How does a protein grip a surface where a few greasy side chains lie scattered among serines, asparagines and charged groups? It has to cover the nonpolar spots while replacing the water that the polar ones give up. That is the problem posed by this site, a patch of strands and loops on a carboxypeptidase regulatory-like domain-containing protein from an Acidobacteriota bacterium.

Target sequence: MWNRRRLLACLLLGSSSLWAKKKKKKAAKDENLGLLTGTVFQSSGFSLPGAKVTATAEDDPKVKFETISDGRGEFSFRAPAGAEPGSARRYKVRAEAKGFQPGEKSADVYLAQRTNMNLLLSPEKAQ

Starting nanobody: QVQLQESGGGLVQAGGSLRLSCAASGTIPSFAVSGWYRQAPGKEREFVATIDDDGRAFYADSVKGRFTISRDNAKNTVYLQMNSLKPEDTAVYYCAVMEGGGRRPDYWGQGTQVTVSS

Predicted complex (target, then binder):
């Protein structure tokens, strides 16, 4: 009465379908990315290495990325873009560094496109 | 390749005004930061003002309230309006452009002399 072929077929079909859905979901998530790049500068125009840079989606605070500006003051994020072709997803980008006032600017991220931006940080006043 | 040319320098009495211009001979990316710097005789080059792509301006404390940096993207030109000039403002003024990814500005102008007489 128990059919082992039916059980194996159901498991294989179920497993194959779930794997395909996972693979499709991951591929779609990766394809929905844009590149957000820039440089942190001191307000004097010189680059600022070691700044903490945070990008937070304005429509969902759970979508958040963090990095540190490199030796050239550069940072980059691979971040979710707008849901539709040609639409943007807007991020609030904040940079923080010891001895400087925080800097903040919005940037629009488009599917499979590079968005360039720069952030300038003013020194904290001496005293 | 971008070349920068300053103009508008000259001799002015203390309390007077000058407007410097910096024209670019190439395409400057819209996200670039532009700035003005100055060097007095026997001194190191110092920061005066910078302006970002959103038009946000930053100033050295010594010029804040007297100088105004601005940008005209249609003319590919950056300006420095200098009011209430003091003898201490006497220097060669340089414009510079920062496209990103470096410790130093990517492009510099040749400089224009500003002399403020007492």
């Amino acid at each position: 009465m128990w059919n082992r072929r039916r059980l194996l077929a159901c498991l294989l079909l179920g497993s194959s379908s779930l794997w395909a859905k996972k693979k499709k979901k991951k591929a779609a998530k990766d394809e929905n990315l844009g590149l957000l790049t820039g440089t942190v500068f001191q307000s004097s125009g010189f680059s600022l290495p070691g700044a903490k840079v945070t990008a937070t989606a304005e429509d969902d605070p759970k979508v958040k990325f963090e990095t540190i500006s490199d030796g050239r003051g550069e940072f980059s994020f691979r971040a979710p873009a707008g849901a539709e072709p040609g639409s943007a997803r807007r991020y609030k980008v904040r940079a923080e560094a010891k001895g400087f006032q925080p800097g903040e600017k919005s940037a629009d991220v488009y599917l499979a496109q590079r968005t360039n931006m720069n952030l300038l940080l003013s020194p904290e006043k001496a005293q | 390749q971008v070349q920068l040319q300053e103009s508008g320098g000259g001799l002015v009495q203390a309390g007077g005004s000058l407007r410097l211009s910096c024209a670019a001979s190439g395409t400057i990316p819209s996200f670039a930061v532009s700035g003005w710097y100055r060097q007095a005789p026997g001194k190191e080059r110092e920061f005066v003002a910078t302006i970002d792509d959103d038009g946000r301006a930053f100033y050295a404390d010594s010029v804040k309230g007297r100088f105004t940096i601005s940008r005209d993207n249609a003319k590919n030109t950056v300006y420095l309006q200098m009011n209430s000039l003091k003898p201490e403002d006497t220097a060669v003024y340089y414009c510079a452009v920062m496209e990103g990814g470096g410790r130093r500005p990517d492009y510099w102008g040749q400089g224009t002399q500003v002399t403020v007489s007492s």

All structures and binding outcomes here are computed, not measured. Numbering runs sequentially along each chain, without an antibody scheme. Substitutions are always in the binder, and each mutant is compared with the reference, the best design so far.

## Mutant 1: G100E

Q: If I introduce G100E, does predicted binding go down?

A: No, it holds about steady. This CDR3 position only grazes target T39 and F41, whether as glycine or glutamate. The acid finds no partner, and binder M98 loses contact with target G45. The starting design remains the reference.

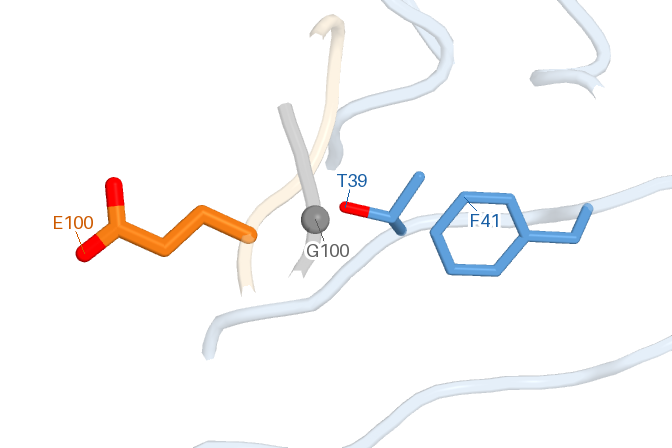
G100E beside target T39 and F41, with the old side chain gray, the new one orange and target residues blue. Only one of the repeated predictions is pictured each time, with dashes for its possible hydrogen bonds; the text follows the consensus of the predictions, so the two can differ.

## Mutant 2: V33R/D54E

Q: Does V33R/D54E push the predicted affinity up or down?

A: Far down, and the model cannot place the binder reliably. In the reference, CDR1's V33 rests against target F41 and L120, and CDR2's D54 against target K105. A long, charged arginine seems ill suited to that greasy pair, but the substitutions are not tested separately.

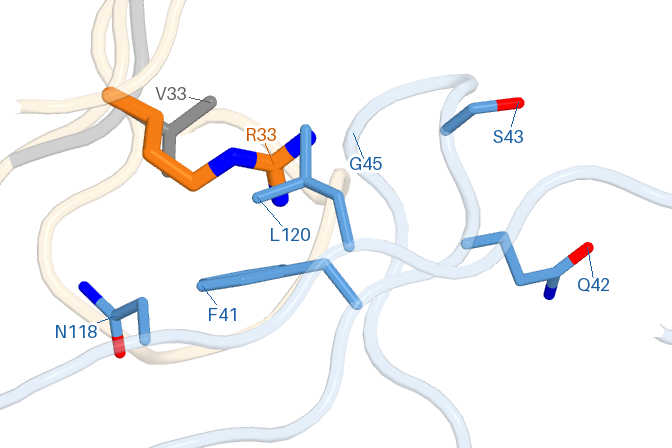
V33R overlaid on the reference pose, near target F41, N118 and L120.

## Mutant 3: V33I/F58Y

Q: If the reference acquires V33I/F58Y, which way would modelled binding move?

A: Downward, most likely. I33 keeps valine's contacts with target F41 and L120. In CDR2, Y58 keeps phenylalanine's contacts with target S43 and L120 and also reaches S122. These contacts do not explain the decline, and either substitution could be responsible.

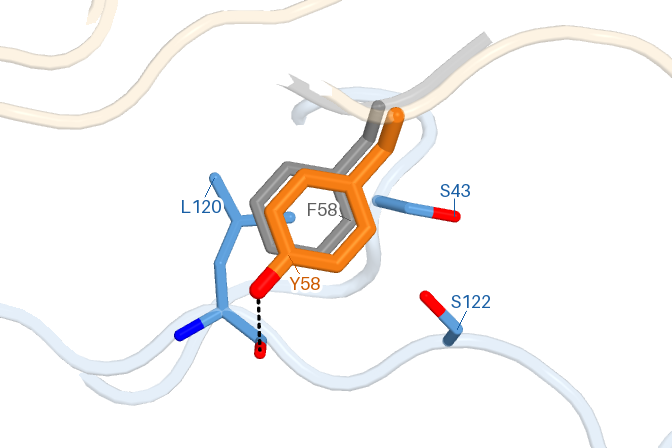
F58Y with target S43, L120 and S122.

## Mutant 4: F31P

Q: Would F31P be predicted to mature affinity?

A: No, it erodes it severely, leaving no dependable pose. F31 in CDR1 lies against target N116, and its backbone hydrogen-bonds to target N118. Proline removes the aromatic ring and constrains the backbone, so it may disturb both interactions.

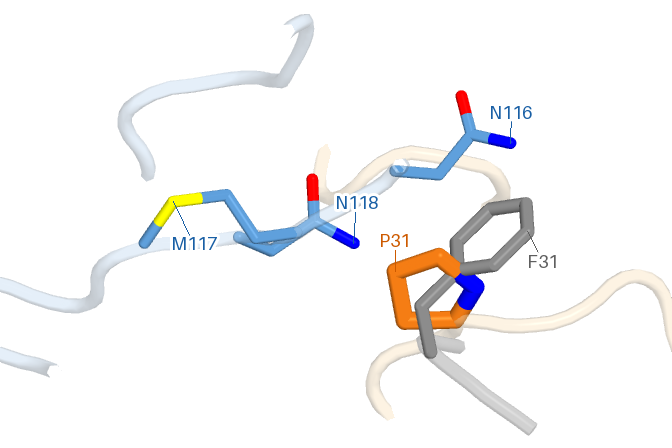
F31P superimposed on the reference pose beside target N116, M117 and N118.

## Mutant 5: F31N/G101P

Q: In the model, does F31N/G101P tighten or loosen the complex?

A: It loosens it greatly, and the binder's placement becomes uncertain. Asparagine takes away the ring beside target N116. Proline stiffens CDR3 where the G101 backbone hydrogen-bonds to target T39 and R72. Either could be costly.

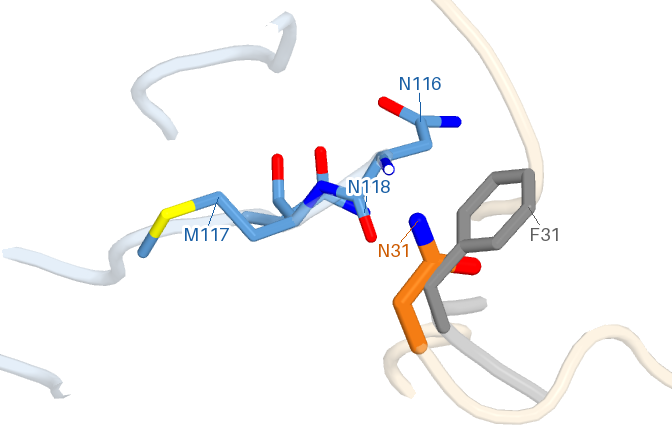
F31N near target N116, M117 and N118.

## Mutant 6: F58W

Q: If I introduce F58W, does computed binding drop?

A: No, it goes up. Tryptophan keeps the contacts with target S43 and L120 and adds a hydrogen bond to S122. A broad ring bearing an NH plausibly suits this border between greasy and polar surface. The gain comes even though binder R56 now sits near the like-charged target K105. This mutant becomes the reference.

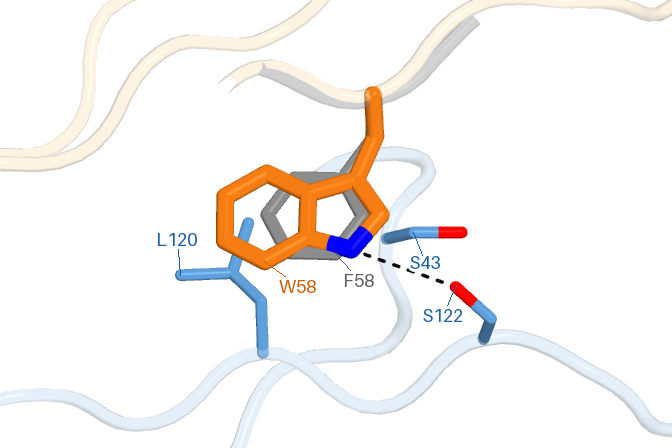
F58W against target S43, L120 and S122.

## Mutant 7: D53N

Q: What is your guess: does D53N raise or lower predicted affinity?

A: It lowers it sharply, and no trustworthy pose emerges. D53 in CDR2 forms a salt bridge with target K105. Asparagine is nearly the same shape but neutral, which suggests that the charge itself matters.

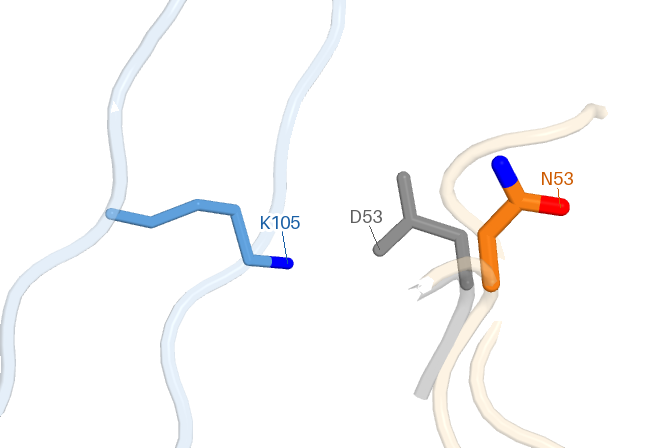
D53N mapped onto the reference pose beside target K105.

## Mutant 8: R103Y

Q: Suppose the reference acquires R103Y: where does modelled binding go?

A: Steeply downward, most likely, with no settled binding geometry. R103 in CDR3 only brushes target F46 and S47, so its contacts do not account for such a large loss.

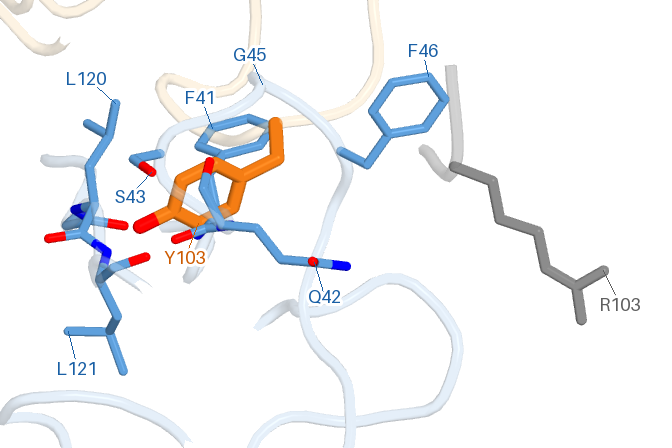
R103Y overlaid on the reference pose, with target residues including F41, F46 and L120.

## Mutant 9: F31Y

Q: Does the model treat F31Y as an affinity-maturing substitution?

A: Yes, predicted affinity improves. Tyrosine preserves the contact with target N116 and the backbone hydrogen bond to N118, and the backbone of binder E99 now bonds to N118 too. The hydroxyl has no evident partner, though a more polar ring may suit these amide-rich surroundings. The reference is now F31Y/F58W.

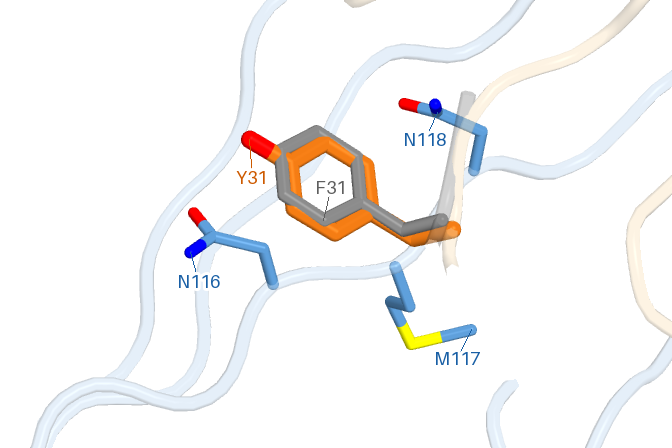
F31Y alongside target N116, M117 and N118.

## Mutant 10: D52E

Q: Does D52E tighten or loosen the computed complex?

A: It loosens it considerably. E52 in CDR2 keeps aspartate's salt bridge with target K105 and also touches L120. However, binder V33 loses target F41 and L120, and binder T50 loses its hydrogen bond to the target S43 backbone. New contacts from binder Y37, T50 and W58 apparently cannot compensate. The extra methylene seems to shift the whole fit.

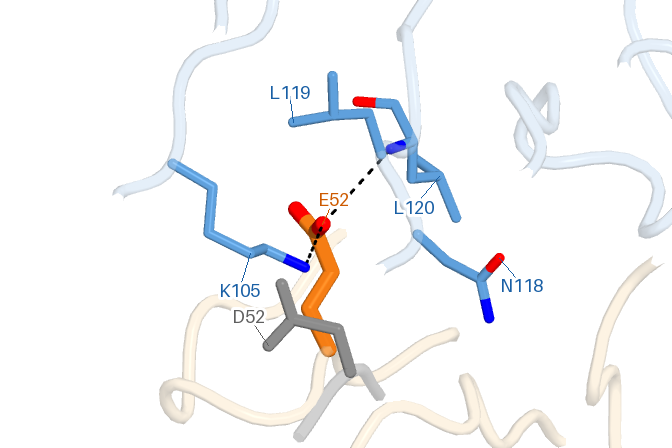
D52E among target K105, N118, L119 and L120.

## Mutant 11: D52T/R103S

Q: If I introduce D52T/R103S, does predicted binding fall?

A: Yes, it drops a long way, and the pose is no longer reliable. Threonine cannot reproduce D52's salt bridge with target K105, while serine replaces an arginine at the fringe of target F46 and S47. The lost acid is a plausible cause, but it is not isolated.

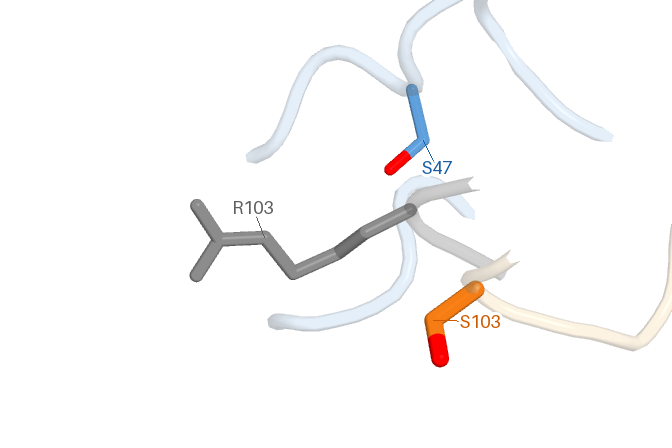
R103S placed on the reference pose near target S47.

## Mutant 12: R103Y

Q: With Y31 now present, does R103Y push predicted affinity up or down?

A: Neither, it seems. Tyrosine skims target F46 and S47 just as arginine does, and the reference stays. The contrast with mutant 8 suggests that a substitution's effect can depend on the rest of the binder.

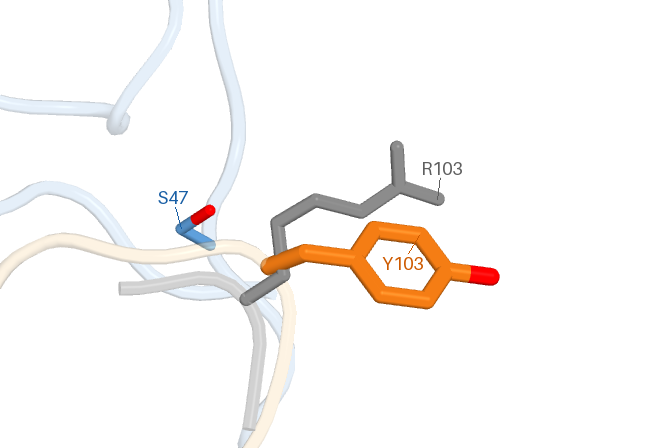
R103Y near target S47.

## Mutant 13: Y31T

Q: If the reference takes on Y31T, which way would computed binding move?

A: Far downward, most likely. Threonine keeps the backbone bond to target N118 and replaces the ring's contact with N116 by a hydrogen bond. Taken with the other substitutions at 31, this suggests that aromatic surface is worth more here than a small polar group.

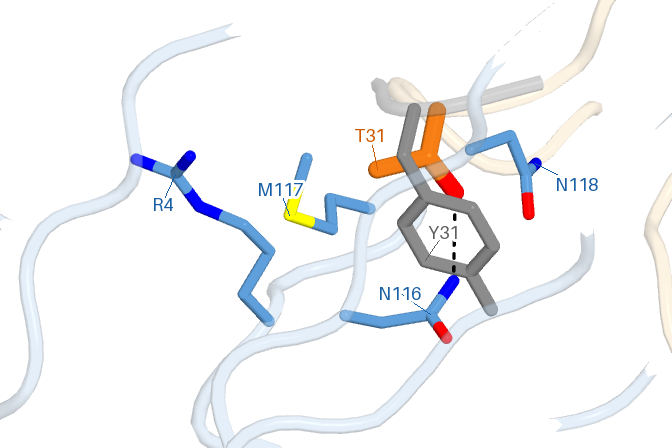
Y31T with target R4, N116, M117 and N118.

## Mutant 14: R103Y/R104G

Q: Would R103Y/R104G count as affinity-maturing in the model?

A: Yes, it matures predicted affinity. Position 103, previously peripheral, now makes backbone hydrogen bonding with target S47 and leans against target R72. R104 has no steady target contact, and its replacement only grazes target G45, F46 and S47. Binder E99 loses its bond to target N118.

Since R103Y alone is neutral on this reference, R104G makes the difference, at least alongside tyrosine. Glycine's flexibility may let CDR3 settle against the target loop. Both substitutions join the reference.

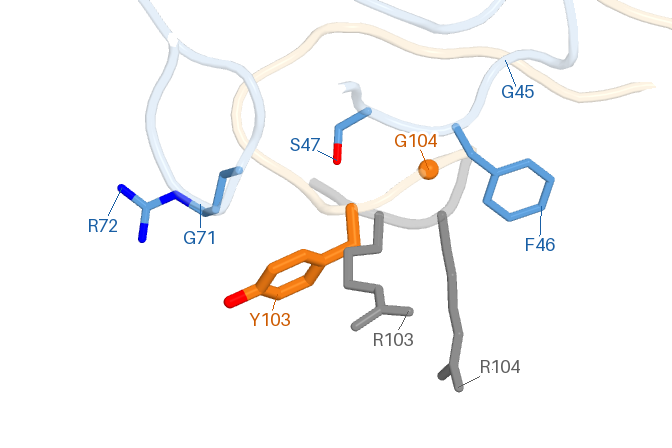
R103Y/R104G beside target G45, F46, S47, G71 and R72.

## Mutant 15: G101L

Q: In the model, does G101L tighten or loosen the complex?

A: Neither; it is about unchanged. The backbone at 101 keeps its hydrogen bond to target R72 but loses the one to T39, while binder Y103 gains contact with target G71. These shifts may offset each other, and leucine is not carried forward.

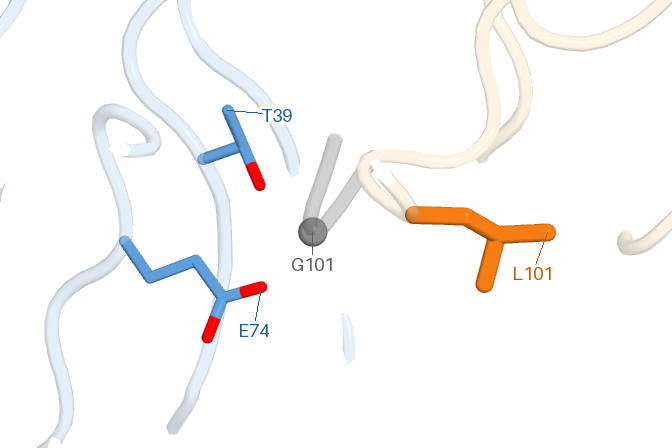
G101L near target T39 and E74.

## Mutant 16: V33L/D52A

Q: If I introduce V33L/D52A, does modelled binding go down?

A: Yes, heavily. L33 still meets target F41 and L120, but A52 gives up the salt bridge to K105 and holds no steady contact. Binder W58 also loses its bond to target S122, though T50 and P105 pick up contacts with target L120 and G45, respectively. The missing acid is a likely contributor, but leucine may share the blame.

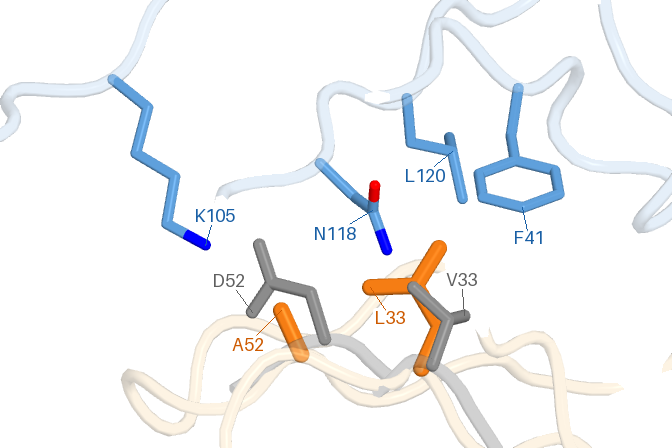
V33L/D52A with target F41, K105, N118 and L120.

## Mutant 17: G101R/G104D

Q: Would you expect G101R/G104D to move affinity up or down?

A: Far down, by prediction. R101 keeps the backbone bond to target R72 but not to T39, and D104 merely brushes target F46. Binder Y103 shifts toward F46, losing its R72 contact and some of its hydrogen bonding to S47. Leucine at 101 loses the T39 bond harmlessly, so the rearrangement around Y103 looks more important, whichever substitution causes it.

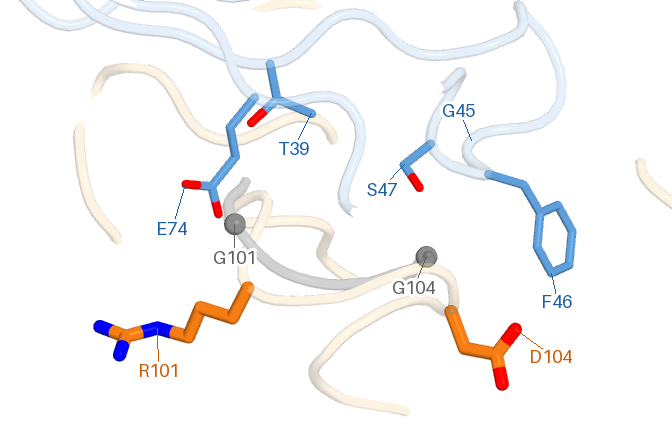
G101R/G104D among target T39, G45, F46, S47 and E74.

## Mutant 18: T50W

Q: Were the reference to acquire T50W, which way would predicted binding move?

A: Strongly downward, most likely. Like threonine, W50 in CDR2 hydrogen-bonds to the target S43 backbone, and it adds contacts with S43, G45 and L120. But binder Y103 loses its bonds to target S47, and binder P105 leaves target F46. The bulky ring appears to gain local contact at the expense of CDR3.

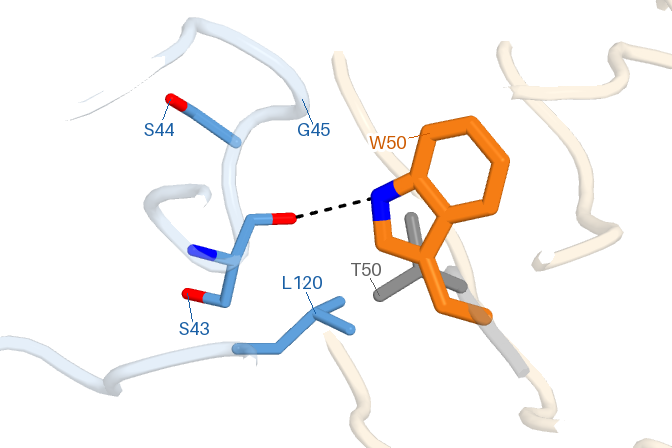
T50W against target S43, S44, G45 and L120.

## What the target asks for

The best design is mutant 14, carrying F31Y/F58W/R103Y/R104G. It is predicted to bind far better than the starting nanobody, with a confidently modelled interface.

Final sequence: QVQLQESGGGLVQAGGSLRLSCAASGTIPSYAVSGWYRQAPGKEREFVATIDDDGRAWYADSVKGRFTISRDNAKNTVYLQMNSLKPEDTAVYYCAVMEGGGYGPDYWGQGTQVTVSS

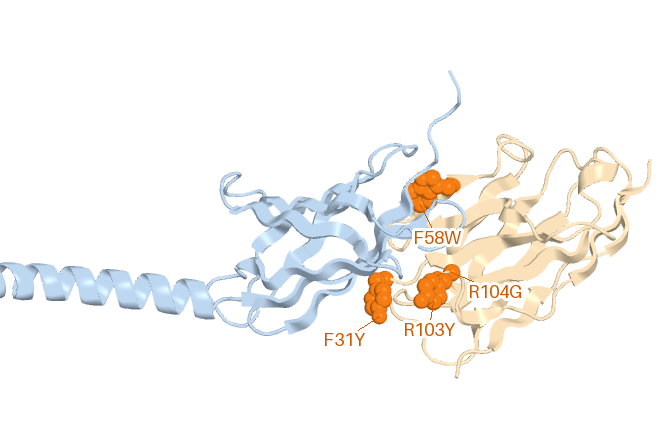
The final complex, with the target pale blue, the binder pale orange and side chains that differ from the start as orange spheres.

The predictions favor an aromatic residue at binder position 31 against target N116, with tyrosine the best tried, and tryptophan at 58 to span target S43, L120 and S122. They favor aspartates at 52 and 53 facing target K105, where length seems to matter at 52 and charge at 53. V33 covers target F41 and L120; larger replacements fare worse, though always in combination with another substitution.

In CDR3, the predictions favor Y103 paired with G104, engaging target S47 and R72, while 100 and 101 tolerate some change. Binder Y37, F47, T50 and M98 complete the interface around target F41 and the S43 to G45 loop, with only T50 tested.

They disfavor losing the ring at 31, neutralizing or lengthening the acids that bridge to target K105, and adding bulk at 50. Above all, the model favors new contacts that leave the existing ones in place across the rest of the site.